Q: The target is ubiquitin-conjugating enzyme E2 6: MASKQAHKRLMKEHADLNKAPPPFIIARPKESDILEWHYIIRGPPDTPYEGGEFWGTVIFPADYPFKPPGIKMLTPSGRFQPDRKICTSMSDYHPGSWNPAWSVATILTGLLSFMVGDEMTTGSVRSSDADRRIYAKRSHAYNMLSPFETHGPLSITS

The starting nanobody is: AVQLQASGGGFVQPGGSLRLSCAASGFVFAIYTMGWFRQAPGKEREFVSYIMPVTGDTYYEDSVKGRFTISRDNSKNTVYLQMNSLRAEDTATYYCAAANPLLNPRREEEYSYWGQGTQVTVSS

Predicted structure:
């Protein structure tokens, strides 16, 4: 259950996200659970992901923002293992790596920045750029069969 | 290939101004934190300023606050450092760098891409 602080904070972050959407990213909470967010990342130009569409989740803790969320990417990308948690810290798991002032916009922008780089962390996979281009091309067909496209908060047929 | 090309350094008298530019290519500039660092001869490289992607939030080391202004232009893939009221102690090689916005942008070890630097010399 979301704390009153977490609920208020995430409602503000949703409003801010709609006002100033990050490039290549769309995200919304579920109406039934403000702690469960779904996102789409569109592969940026001049990356192996160009033309791809990658869906995933951000699951916030009930005591957000004092603890970081869990992040997963569900669409196969050749960068992350589908449906496995991705580490939200890249600084060698230092205790001060989570910043409670970070918004969902910053978190997802950082995920995209990590995606387009080559750093390895928990939940990442090694693949070639050629394989990643194949995953990007196939992502639309995969997503059309996904429950997130048909039933999630980003579904156009909700 | 990633490239950060810093320019705009030079010789200036105390109290003068310079504007540094750092043109980026080979990575998705719009989603990275951009920072400036500087290194005087014989000293450790030190943090100067950073600017976040998306929100544009900025932060300055205390010694430059009020005198330096960092900005970015995503349409030109360029980050800038406007340096006013320059002092002799600002003499250094200035480096631009790029980092994942989830990392601590005041720590140089958190930056993934680095420019070659541009020399700023403030001499009375």
């Amino acid at each position: 259950m979301a704390s009153k602080q977490a609920h208020k904070r995430l409602m503000k972050e949703h409003a801010d996200l709609n006002k100033a959407p990050p490039p290549f990213i769309i995200a919304r909470p579920k109406e039934s659970d403000i702690l469960e967010w779904h996102y789409i990342i569109r592969g940026p130009p001049d990356t192996p992901y160009e033309g791809g569409e990658f869906w995933g989740t951000v699951i916030f803790p009930a005591d957000y923002p004092f603890k970081p969320p869990g992040i997963k990417m569900l669409t196969p990308s050749g960068r992350f293992q589908p449906d496995r948690k991705i580490c939200t810290s890249m600084s060698d798991y230092h205790p001060g790596s989570w910043n409670p002032a970070w918004s969902v916009a910053t978190i997802l922008t950082g995920l995209l920045s990590f995606m387009v780089g080559d750093e390895m962390t928990t939940g990442s996979v090694r693949s070639s750029d050629a394989d990643r281009r194949i995953y990007a091309k196939r992502s639309h067909a995969y997503n059309m069969l996904s429950p997130f496209e048909t039933h999630g908060p980003l579904s156009i047929t909700s | 290939a990633v490239q950060l090309q810093a320019s705009g350094g030079g010789f200036v008298q105390p109290g003068g101004s310079l504007r540094l530019s750092c043109a980026a290519s080979g990575f998705v500039f719009a989603i990275y934190t951009m920072g400036w660092f500087r290194q005087a001869p014989g000293k450790e490289r030190e943090f100067v300023s950073y600017i976040m992607p998306v929100t544009g939030d900025t932060y300055y080391e205390d010694s430059v606050k009020g005198r330096f202004t960092i900005s970015r232009d995503n349409s030109k893939n360029t980050v800038y450092l406007q340096m006013n009221s320059l002092r002799a102690e600002d003499t250094a090689t200035y480096y631009c760098a790029a980092a994942n916005p989830l990392l601590n942008p005041r720590r140089e070890e958190e930056y993934s891409y680095w420019g070659q630097g541009t020399q700023v010399t403030v001499s009375s």

A: All the structures and binding outcomes here are computer predictions, not measurements.

Q: Numbering each chain sequentially, what does the binder mutation P53N do?

A: It is predicted to be deleterious. P53, in CDR2, rests against target T109, while the asparagine variant cannot be placed confidently on the target. Proline's rigid ring may help shape the loop. The starting design remains the current lead.

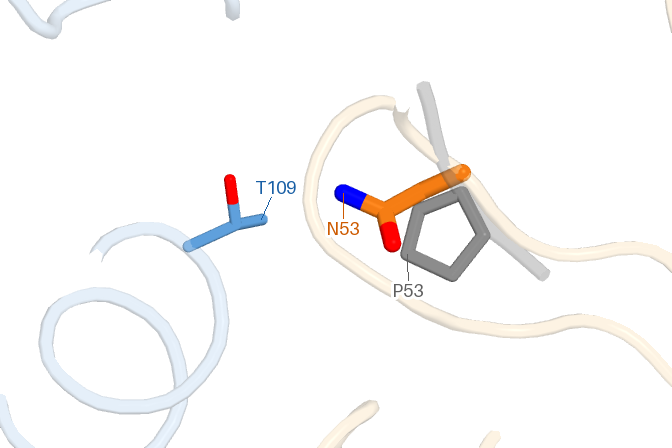
P53N beside target T109, with the old side chain gray, the new one orange and target residues blue. In every panel, a dashed line is a polar contact in that particular model; only those that persist from model to model count as bonds in the text.

Q: What about P53Q with P101N?

A: The pair scores below the current lead. Both prolines touch target T109, and P101 in CDR3 also meets G110. Without them no reliable pose emerges, and the effects of the two mutations cannot be separated.

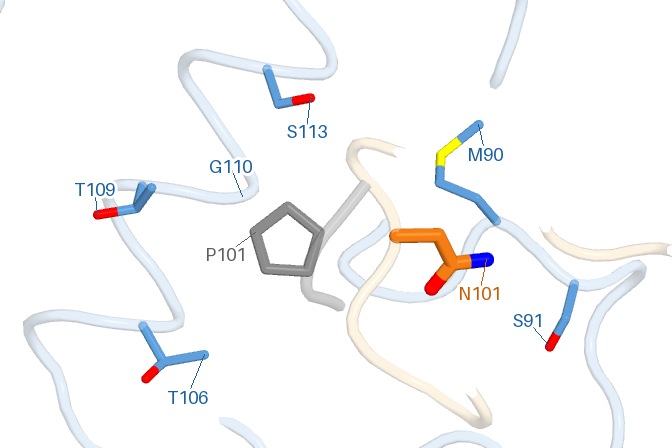
P101N, laid onto the earlier design's pose, near target T109 and G110.

Q: And L103Y with R106I, both in CDR3?

A: These are expected to help, and both are kept. L103 touches target S91, whereas tyrosine lies against M90 and hydrogen-bonds to E119. Binder E110 also gains contact with target H94. Position 106 makes no lasting contact before or after, so the tyrosine's reach and hydroxyl are the likelier explanation, though this round does not isolate them.

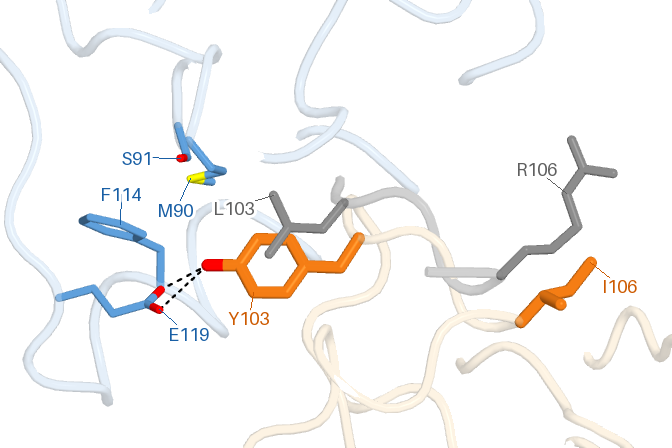
L103Y and R106I, with target M90, S91 and E119.

Q: How do Y32H and V54N fare on that design?

A: They come out ahead in the prediction and join the current lead. In CDR1, Y32 by now only grazes target S113 and V116; the smaller histidine sits against S113 and hydrogen-bonds to it. In CDR2, N54 keeps valine's contact with target P22 but not T109. Binder I31 also picks up target F24, and binder L102 meets M90. The hydrogen bond may matter, but either mutation could contribute.

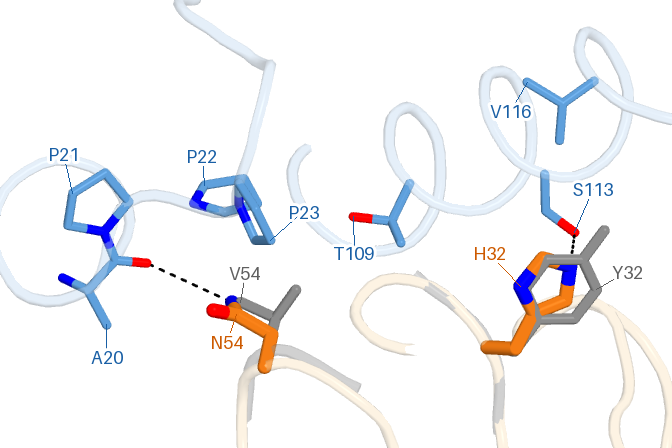
V54N and Y32H, with target P22, T109, S113 and V116.

Q: What happens with H32Y and Y103L?

A: Restoring these starting residues is predicted to be strongly deleterious. Y32 merely brushes the target and L103 has no stable partner. The hydrogen bonds to target S113 and E119 both disappear, which plausibly explains the drop.

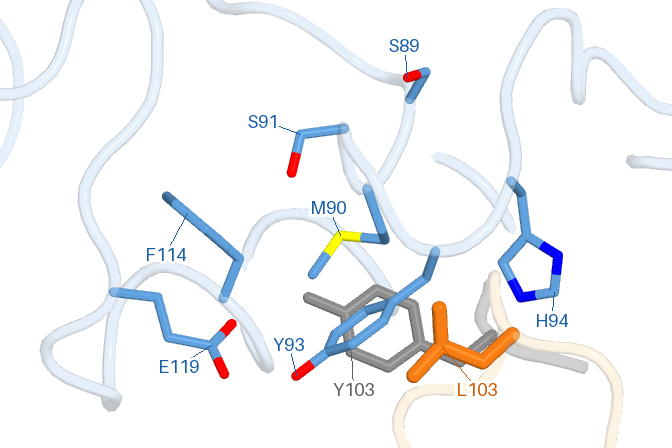
Y103L near target M90, H94 and E119.

Q: What about A30I with L102V?

A: This variant is predicted to bind better and becomes the current lead. In CDR1, alanine hardly reaches target P23, while isoleucine settles against both P23 and F24, a nonpolar patch suited to it. In CDR3, valine retains target W102, T106 and G110 but gives up M90 and I107. The benefit could come from the added packing, a neater fit at 102, or both.

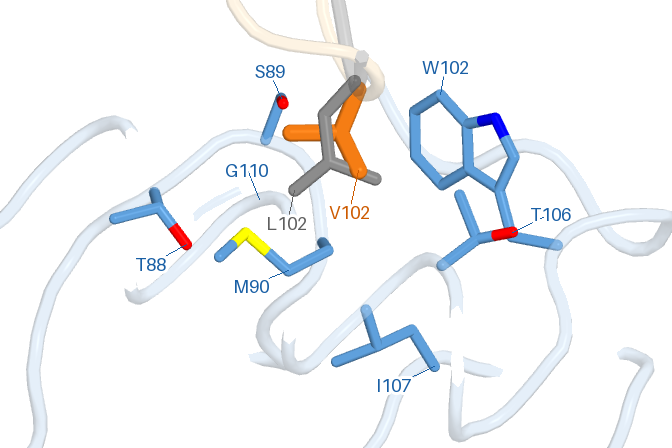
L102V among target M90, W102, T106, I107 and G110.

Q: And A99T alone?

A: It is predicted to be beneficial and is carried forward. Neither residue at this CDR3 position touches the target consistently, so the contacts do not explain the gain.

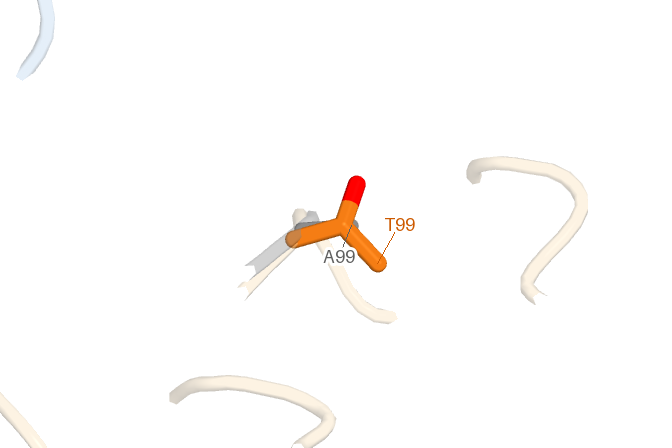
A99T, with no target residue close enough to be drawn.

Q: What does I30W do?

A: It scores far below the current lead. Tryptophan keeps target P23 and F24 and adds L112, but other contacts suffer. Binder I31 loses F24, binder N100 loses its hydrogen bond to S113, and binder Y103 no longer packs against E119. The bulky ring may shift the whole interface.

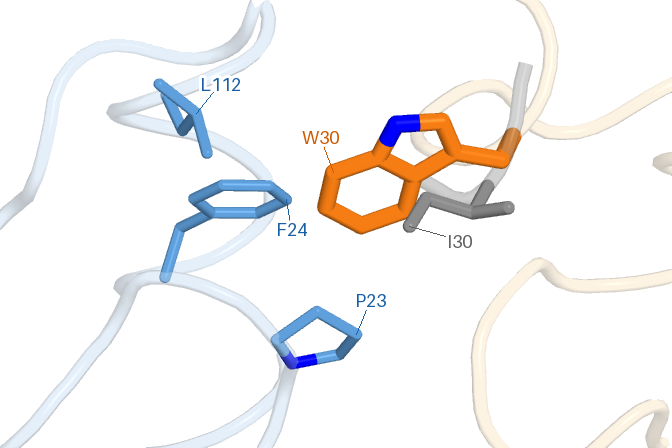
I30W beside target P23, F24 and L112.

Q: How about I31F with Y103T?

A: Together they are expected to hurt badly. F31 keeps isoleucine's partners, target F24, T109, L112 and S113, and adds P44 and V116, but binder V28 loses P44. The short T103 gives up target H94 and E119 and only skims W102. Binder E110 also lets go of H94. A new backbone hydrogen bond between binder V102 and target S89 apparently cannot compensate.

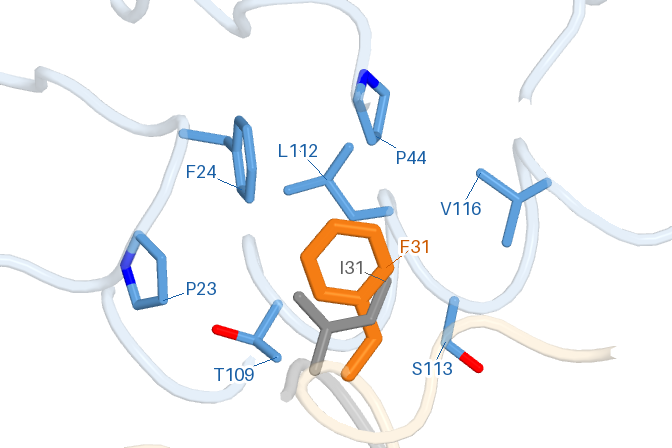
I31F among target F24, P44, L112 and V116.

Q: And I31F paired with E110Q?

A: That also falls far behind in the prediction. F31 again reaches target P44 as binder V28 loses it, and this time leaves T109. Glutamine loses glutamate's hydrogen bond and packing with target H94, and binder Y103 stops packing against H94 and E119. Crowding by phenylalanine could contribute in both rounds, but neither tests it alone.

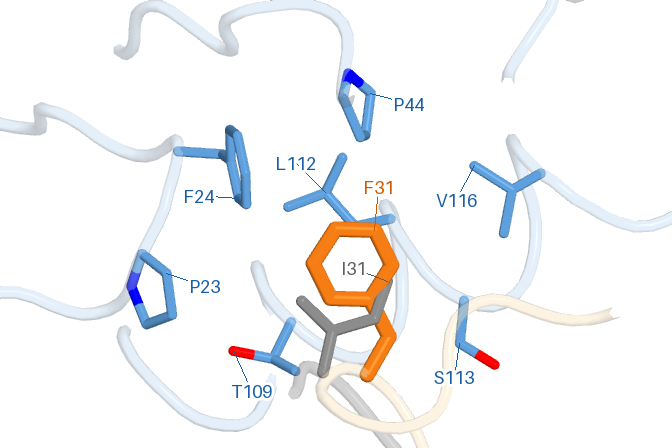
I31F with target F24, P44, T109 and S113.

Q: What comes of V102L with Y103M?

A: The variant is predicted to bind much worse. Leucine regains target I107. Methionine touches target Y93 and H94 but lacks the hydroxyl that bonds to E119, and binder N54 loses a hydrogen bond it makes to target T109 in the current lead. Since earlier leads accommodate L102, losing tyrosine seems the likelier cause.

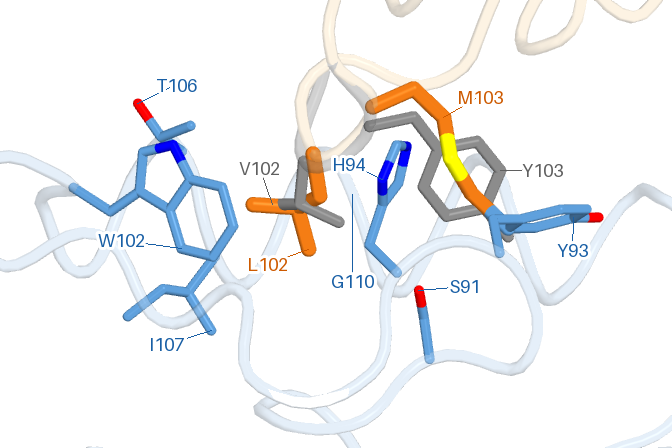
V102L and Y103M, with target Y93, H94, W102 and I107.

Q: What about I30R?

A: It comes out behind in the prediction. Arginine touches target P23 and F24 just as isoleucine does, so the contacts alone give no reason. A flexible, charged side chain may simply suit this nonpolar patch less well.

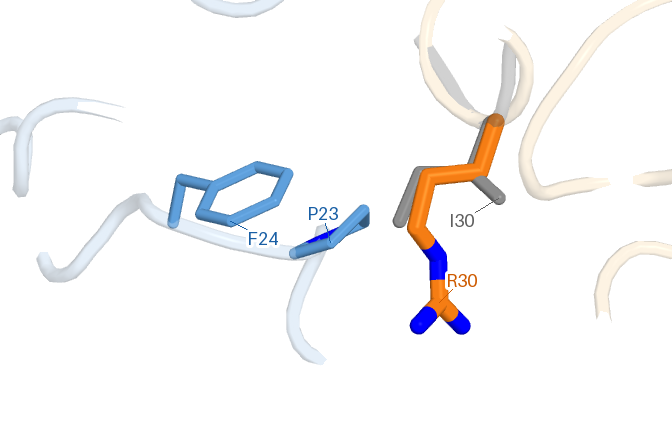
I30R beside target P23 and F24.

Q: How do I31L and Y103R fare together?

A: They score below the current lead. Leucine keeps target T109, L112 and S113 but misses F24. Arginine still touches target H94 and forms a salt bridge with E119. That pairing may explain why the setback is milder than with other replacements of Y103, although the accompanying mutations differ.

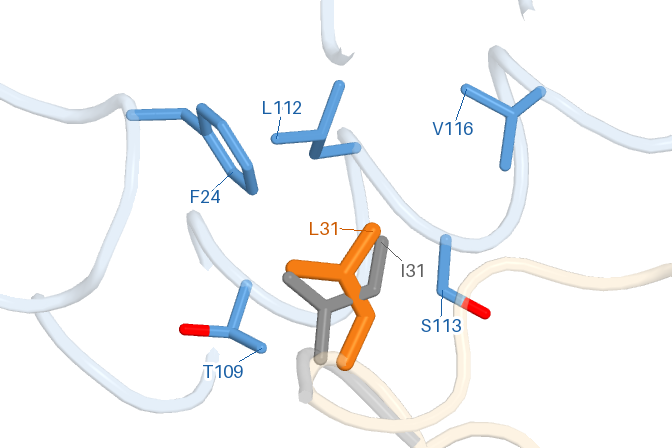
I31L among target F24, T109, L112 and S113.

Q: And I30F with V102E?

A: This combination is predicted to be highly deleterious. The binder has no dependable placement, so its new contacts are unknown. V102 lies against target W102, T106 and G110, where burying a charge would probably be costly. Phenylalanine may also be too bulky for isoleucine's place by target P23 and F24.

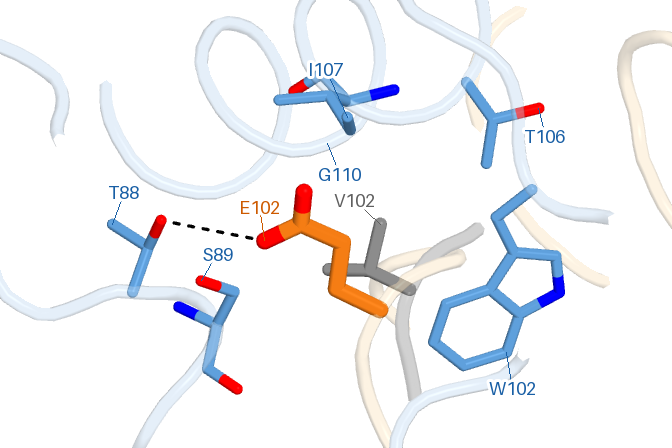
V102E near target W102, T106 and G110.

Q: What does Y103E do by itself?

A: It is expected to hurt considerably. Glutamate holds neither of tyrosine's partners, target H94 and E119, and binder E110 loses H94 as well. Repulsion from the negatively charged E119 and loss of the aromatic ring are both plausible reasons.

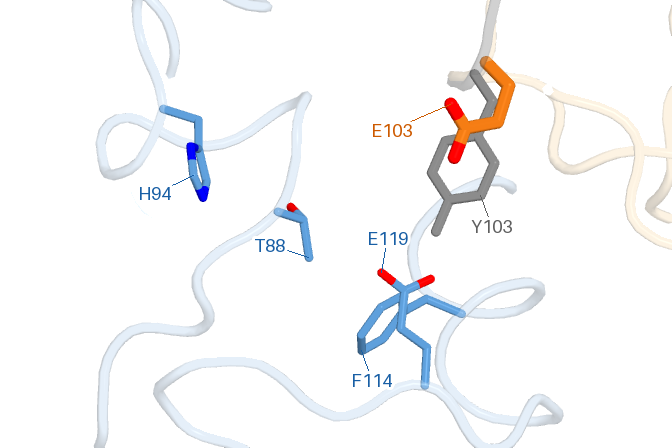
Y103E near target H94, F114 and E119.

Q: What about I31L with V102Y?

A: The pair scores far below the current lead. No trustworthy pose shows what becomes of the packing at either position. Tyrosine may be too large for valine's place against target W102, T106 and G110, but I31L could share the blame.

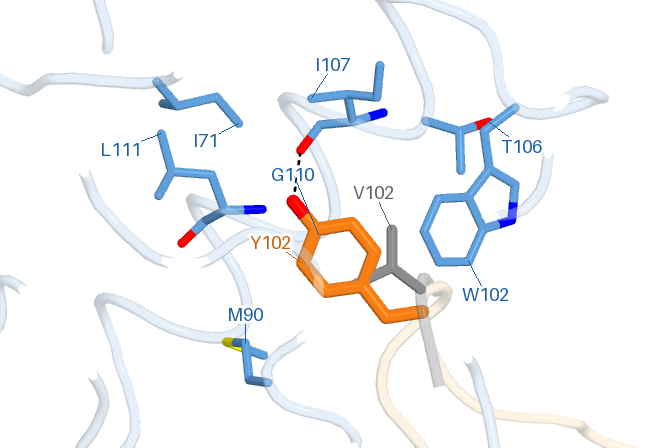
V102Y with target W102, T106, I107 and G110.

Q: Which design comes out best overall?

A: The one carrying A30I, Y32H, V54N, A99T, L102V, L103Y and R106I. It is predicted to bind far better than the start, with a confidently modelled interface.

Its sequence is: AVQLQASGGGFVQPGGSLRLSCAASGFVFIIHTMGWFRQAPGKEREFVSYIMPNTGDTYYEDSVKGRFTISRDNSKNTVYLQMNSLRAEDTATYYCAATNPVYNPIREEEYSYWGQGTQVTVSS

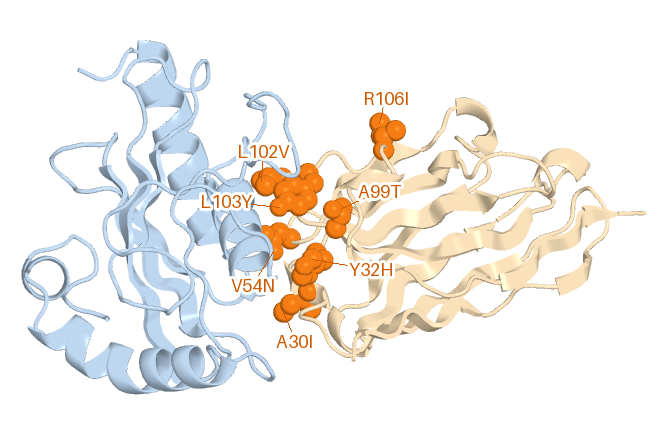
The whole final complex, with the target pale blue, the binder pale orange and side chains that differ from the start as orange spheres.

Q: So what does this target want from a binder?

A: The predictions favor moderately sized nonpolar side chains at the core. Binder V28, I30 and I31 cover the patch around target P23, F24, P44 and L112, while binder P101 and V102 lie against the target helix around G110.

They also favor hydrogen-bonding partners around that packing: binder H32 and N100 for target S113, N100 also for the G110 backbone, N54 for T109, E110 for H94, and the aromatic Y103 for E119. Proline at binder position 53 and threonine at 99 are preferred too, possibly for loop shape.

They disfavor tryptophan or arginine at 30 and a negative charge at 103. On the less certain evidence of paired mutations, they also argue against phenylalanine or leucine at 31, glutamate or tyrosine at 102, glutamine at 110, and the other replacements tried for Y103. Extra contacts from a larger side chain are no advantage in these predictions when established contacts elsewhere are lost.